User: What is the target, and where does the binder sit?

Expert: It is a mobilization protein from Gammaproteobacteria, possibly just one domain. A 92-residue minibinder covers two strands, the loop joining them and a neighboring patch of helices and loops. Every structure and binding effect here is a computer prediction, not a measurement.

User: Here is the target: MLISSFHERQTRNNEKIKQLLNFLKEETYSDFKTLMLLFGFRDHKSLYSLLAKTERMGLIQKHVLESRTMKISLWGITSDGWRWC

And the starting binder: MSFAERVAEVLGLSEENARIFLLVARRKARRFAKKSPNAAKFLSFIENGETSSDEEFLDFLESPDFMNWLPPHFDVEWNADAAKKAKKKKKQ

What does N17D/I20R do to the binder?

Expert: It is predicted to bind more tightly and becomes the incumbent, the best design so far. Asp17 rests on target Leu65, as Asn17 does. Ile20 packs against target Tyr29 and Leu65, whereas Arg20 hydrogen-bonds to Tyr29 and lies against it and His63. A long side chain with a polar tip plausibly suits these aromatic rings, though neither mutation is tested alone.

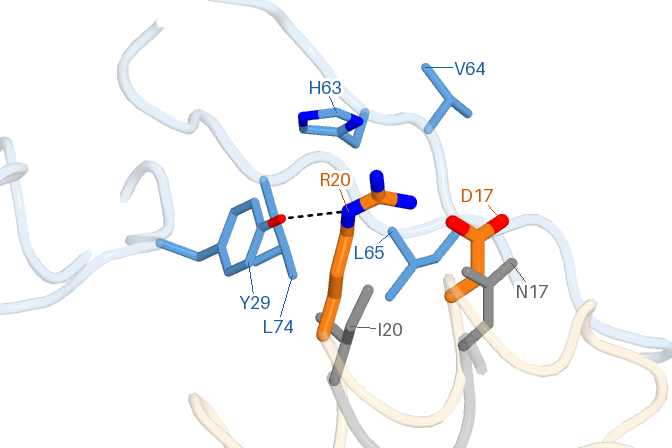
I20R and N17D near target Tyr29, His63 and Leu65, with old side chains gray, new ones orange and target residues blue. Only one of the repeated predictions is pictured each time, with dashes for its possible hydrogen bonds; the text counts only contacts that most of the models share.

User: What about F21G/K28L/P71K/N79P?

Expert: This is predicted to destabilize the complex greatly, so the incumbent stays. No reliable pose emerges. The mutations remove Phe21's packing on target Ile72 and Lys28's bonds to target Asp31 and Thr34. Proline also lacks the backbone NH that Asn79 may use to pair with target Thr69. Any of these could contribute.

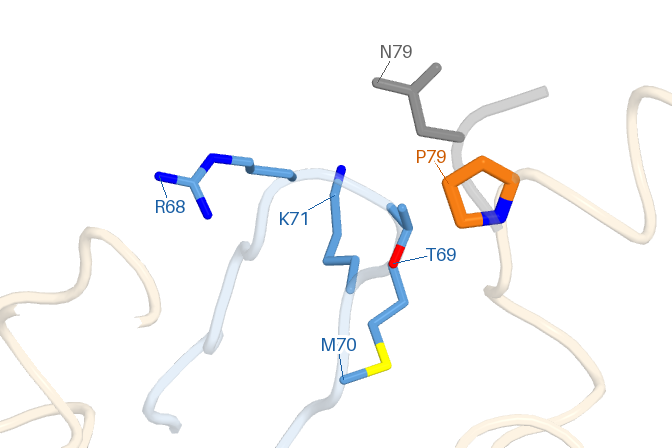
N79P laid onto the earlier pose, near target Arg68, Thr69 and Met70.

User: And R20Q/N79S?

Expert: The design is predicted to bind far more weakly and is dropped. Its placement is uncertain. Glutamine may be too short to reproduce Arg20's hold on target Tyr29 and His63, while serine offers target Thr69 less surface than Asn79.

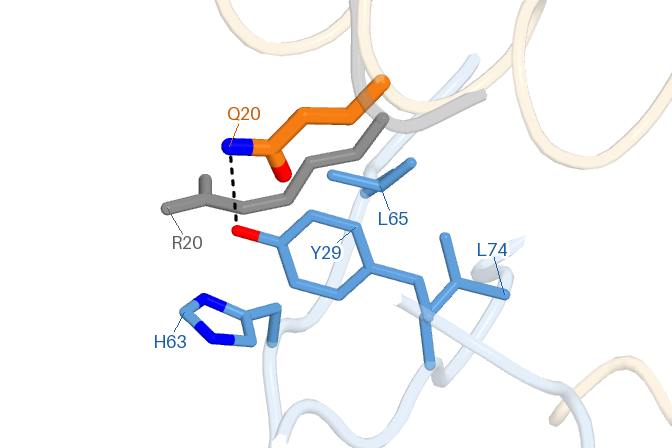
R20Q near target Tyr29, His63 and Leu65.

User: How does L11K fare?

Expert: It is predicted to be very harmful and is discarded. The model cannot settle on a pose. Leu11 bonds to target Arg68 backbone to backbone, which lysine could also do, so that contact is no explanation. Perhaps the leucine supports the binder's fold.

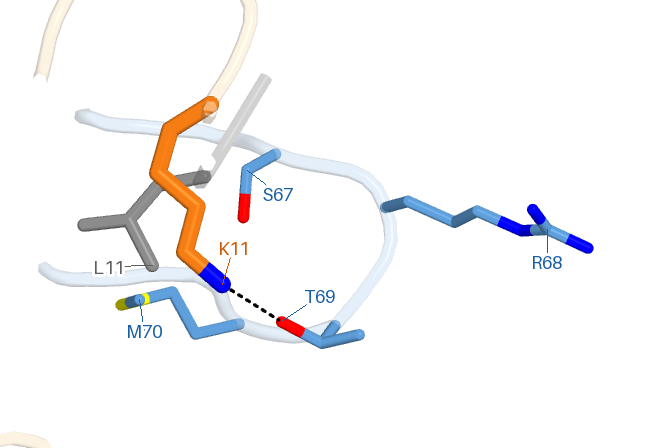
L11K near target Ser67, Arg68 and Thr69.

User: What happens with L13I/P71A?

Expert: The pair is predicted to stabilize the complex and is carried forward. Leu13 touches target Leu65, Glu66 and Ser67, while Ile13 keeps only Leu65. Ala71 retains proline's backbone hydrogen bond to target Lys33, and Leu11 loses its bond to target Arg68. The contacts do not explain the gain.

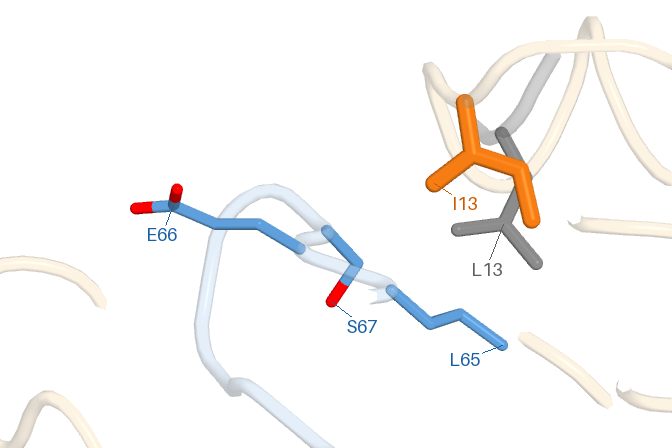
L13I beside target Leu65, Glu66 and Ser67.

User: And L70M/P72K/A82E/A83V?

Expert: This design is predicted to bind more tightly and takes over as incumbent. Where Leu70 only grazes target Met70, the binder's new methionine packs against it and Ile72. Lys72 turns proline's faint contact with target Lys33 into a backbone hydrogen bond. Glu82 leans on target Arg68 and Thr69, which Ala82 hardly reaches, and Val83 stays on Thr69. Binder Asp75 also gains a hydrogen bond to target Tyr48. Fuller packing and an acid beside arginine probably help, but the credit cannot be divided.

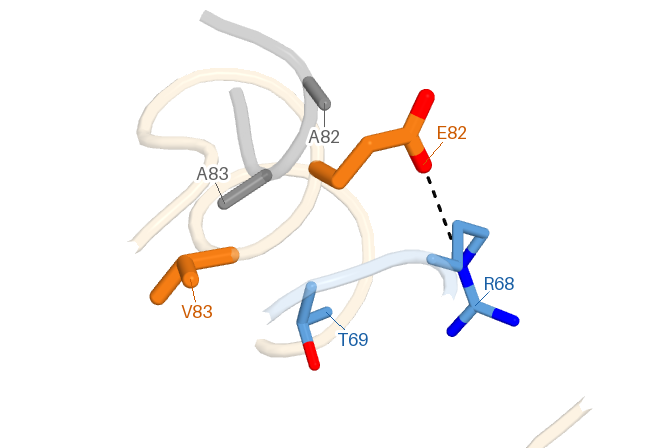
A82E and A83V beside target Arg68 and Thr69.

User: What does L11Y/V76E do?

Expert: It is predicted to be severely harmful, leaving the incumbent in place. There is no trustworthy pose. Val76 covers target Met70 and Ile72, a nonpolar surface likely to resist glutamate's charge. Replacing Leu11, which only brushes the target, may also contribute.

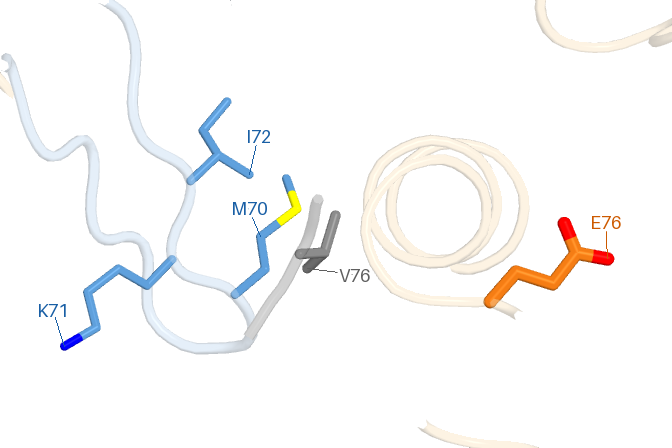
V76E laid onto the earlier pose, near target Met70, Lys71 and Ile72.

User: And R27K/F74L?

Expert: The complex is predicted to be destabilized, so neither is kept. Lys27 preserves the salt bridge to target Glu27 but loses arginine's hydrogen bond to the backbone of target Tyr29. Leu74 scarcely reaches target Asp31 and Ile72, where Phe74 packs. Both smaller side chains seem to fit more loosely.

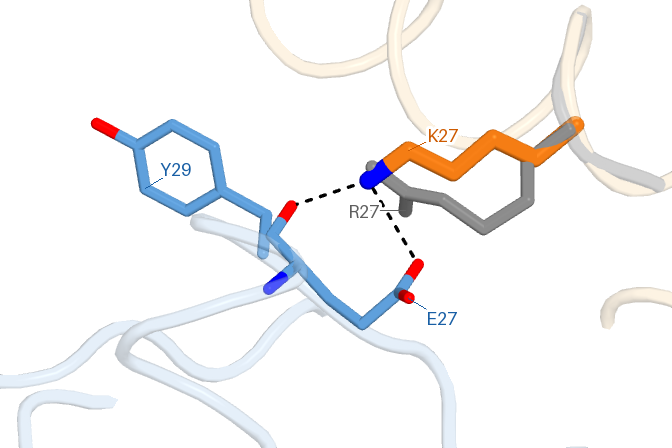
R27K beside target Glu27 and Tyr29.

User: How about F45L?

Expert: It is predicted to be helpful and joins the incumbent. Neither residue touches the target steadily, although binder Leu23 now packs on target Thr28. The benefit may be indirect, through the packing of the binder's helices.

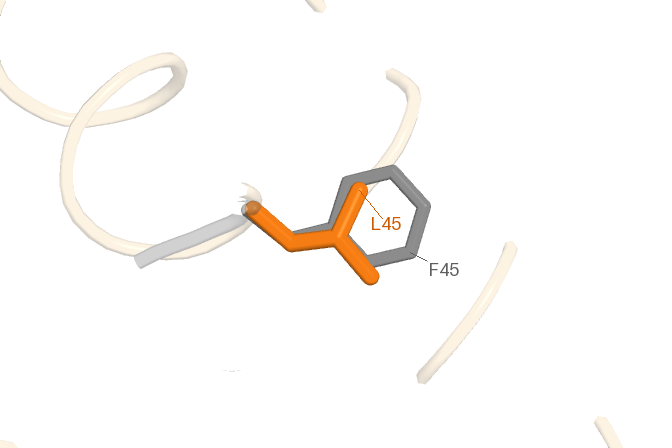
F45L, with no target residue close enough to draw.

User: What about D65E/W78I?

Expert: This design is predicted to bind more weakly and is set aside. Binder position 65 has no steady target contact with either acid. Trp78 packs on target Met70, while Ile78 only skims it and Thr69. Binder Glu82 also loses its packing on target Arg68.

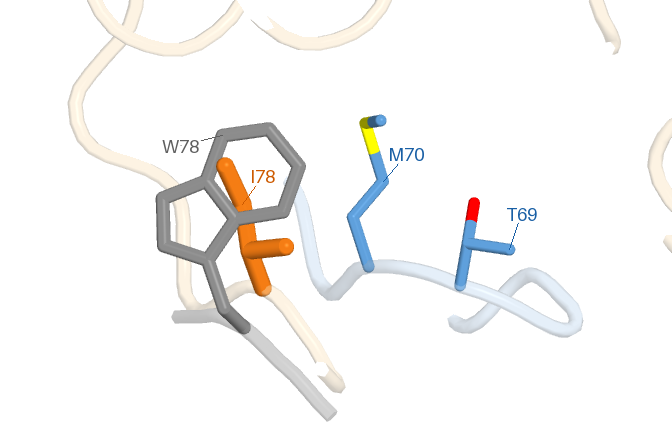
W78I beside target Thr69 and Met70.

User: And W78I alone?

Expert: It too is predicted to be harmful, so Trp78 stays. Isoleucine again hardly meets target Met70, and binder Phe74 and Val76 lose contact with target Ile72. Tryptophan's broad ring seems to cover the methionine and steady the surrounding binder loop.

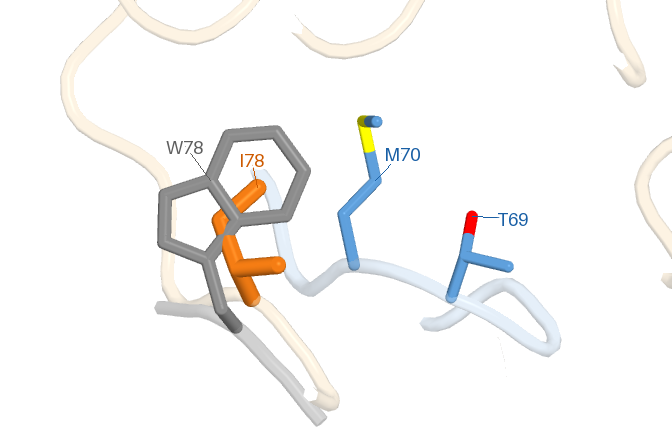
W78I on its own, near target Thr69 and Met70.

User: What does L23I do?

Expert: It is predicted to be harmless but no better, and the incumbent keeps Leu23. Packing shifts from target Thr28 to Tyr29, apparently an even trade between similar nonpolar side chains.

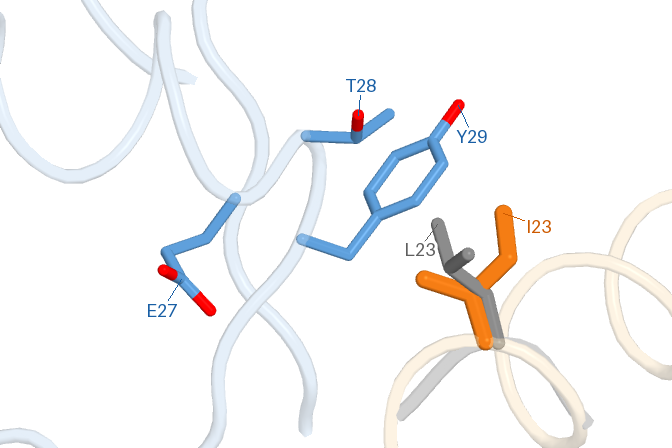
L23I beside target Glu27, Thr28 and Tyr29.

User: And M70V/E77Q?

Expert: Together they are predicted to destabilize the complex and are not adopted. Val70, like the methionine it replaces, touches target Met70 and Ile72. Gln77 keeps Glu77's backbone pairing and packing with target Lys71 but loses the salt bridge. The missing charge is a likely cause, though the shorter valine may matter too.

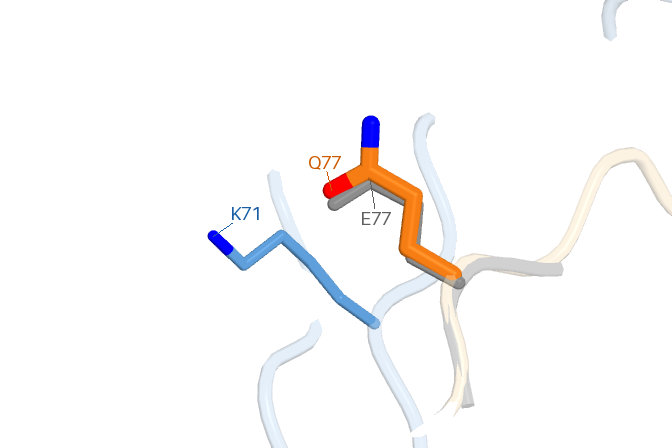
E77Q beside target Lys71.

User: How does R27K/T51G/D75G/K87V fare?

Expert: It is predicted to bind more weakly, so the incumbent stands. Lys27 reaches the backbone of target Glu26 and Glu27 but lacks arginine's salt bridge to Glu27. Gly75 gives up aspartate's hydrogen bond to target Tyr48. Binder positions 51 and 87 have no lasting target contact before or after. The lost polar bonds may be responsible, as may glycine's flexibility.

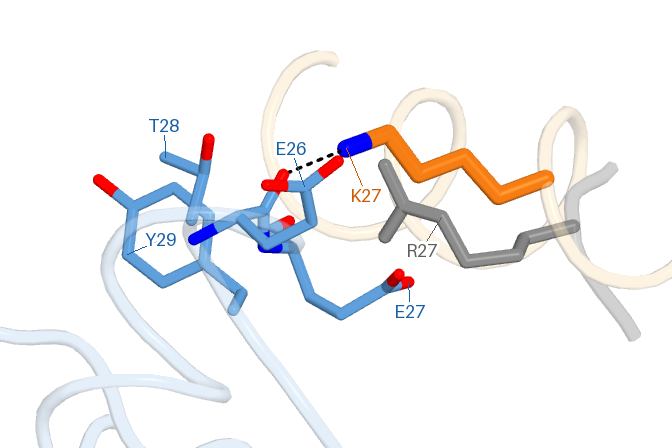
R27K near target Glu26, Glu27 and Tyr29.

User: What about L11E/R20H/M70F/E77D?

Expert: These are predicted to be very harmful and are left behind. No dependable pose results. Histidine is shorter than Arg20, which reaches target Tyr29, and aspartate is shorter than Glu77, which reaches target Lys71. Phenylalanine might crowd target Met70 and Ile72, and Leu11 gives way to a charge. No single cause can be picked out.

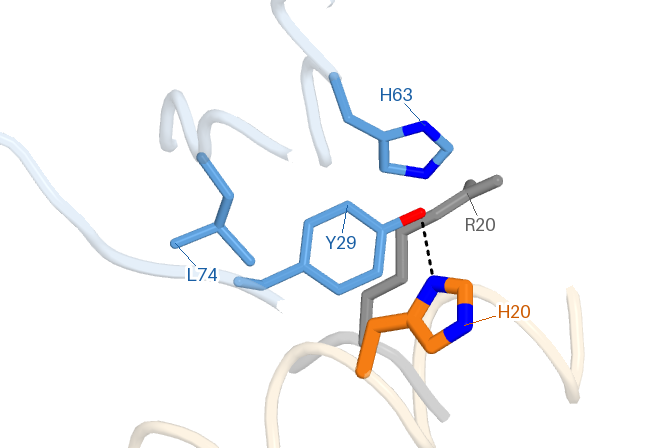
R20H near target Tyr29, His63 and Leu74.

User: And V24L?

Expert: The design is predicted to bind far more weakly and is not kept. Val24 nestles among target Tyr29, Asp31 and Leu74. Leu24 touches Ser30 in place of Asp31, and binder Val76 loses target Ile72. The space is probably too tight for the extra carbon.

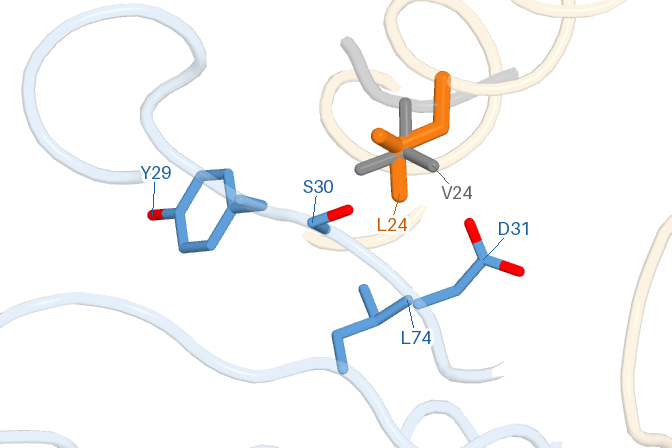
V24L among target Tyr29, Ser30, Asp31 and Leu74.

User: Which design is best overall?

Expert: The incumbent, carrying L13I/N17D/I20R/F45L/L70M/P71A/P72K/A82E/A83V. It is predicted to bind far more tightly than the start, with a confidently modelled interface.

Its sequence is: MSFAERVAEVLGISEEDARRFLLVARRKARRFAKKSPNAAKFLSLIENGETSSDEEFLDFLESPDFMNWMAKHFDVEWNADEVKKAKKKKKQ

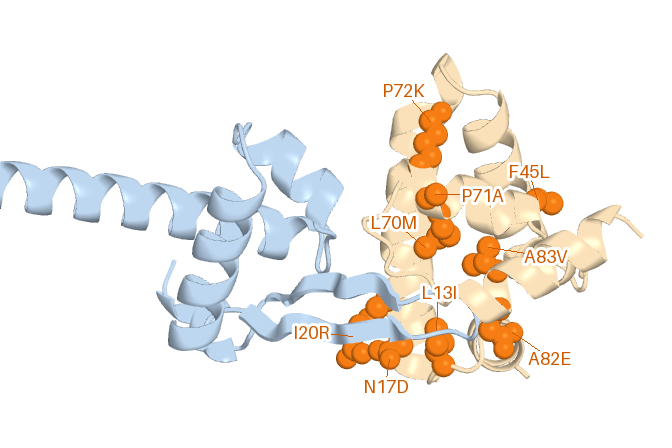
The final complex, with the target pale blue, the binder pale orange and side chains that differ from the start as orange spheres.

User: What does this target want from a binder?

Expert: The predictions favor two gripping surfaces. On the binder's second helix, they favor a long, polar Arg20 at target Tyr29 and His63, an aromatic Phe21 on target Ile72 and a compact Val24 against target Tyr29 and Leu74. Positive Arg27 and Lys28 meet target Glu27 and Asp31.

On the other surface, the binder's nonpolar Met70, Phe74, Val76 and Trp78 cover target Met70 and Ile72. Acidic Glu77 and Glu82 pair with target Lys71 and Arg68, Asp75 bonds to target Tyr48, and the backbone at binder positions 77 and 79 pairs with target Lys71 and Thr69.

The clearest changes to avoid, each tested alone, are leucine at binder position 24, isoleucine at 78 and lysine at 11. More tentatively, because they come from combined mutations, the predictions disfavor shortening Arg20, replacing Arg27 with lysine, charging position 76 and neutralizing Glu77.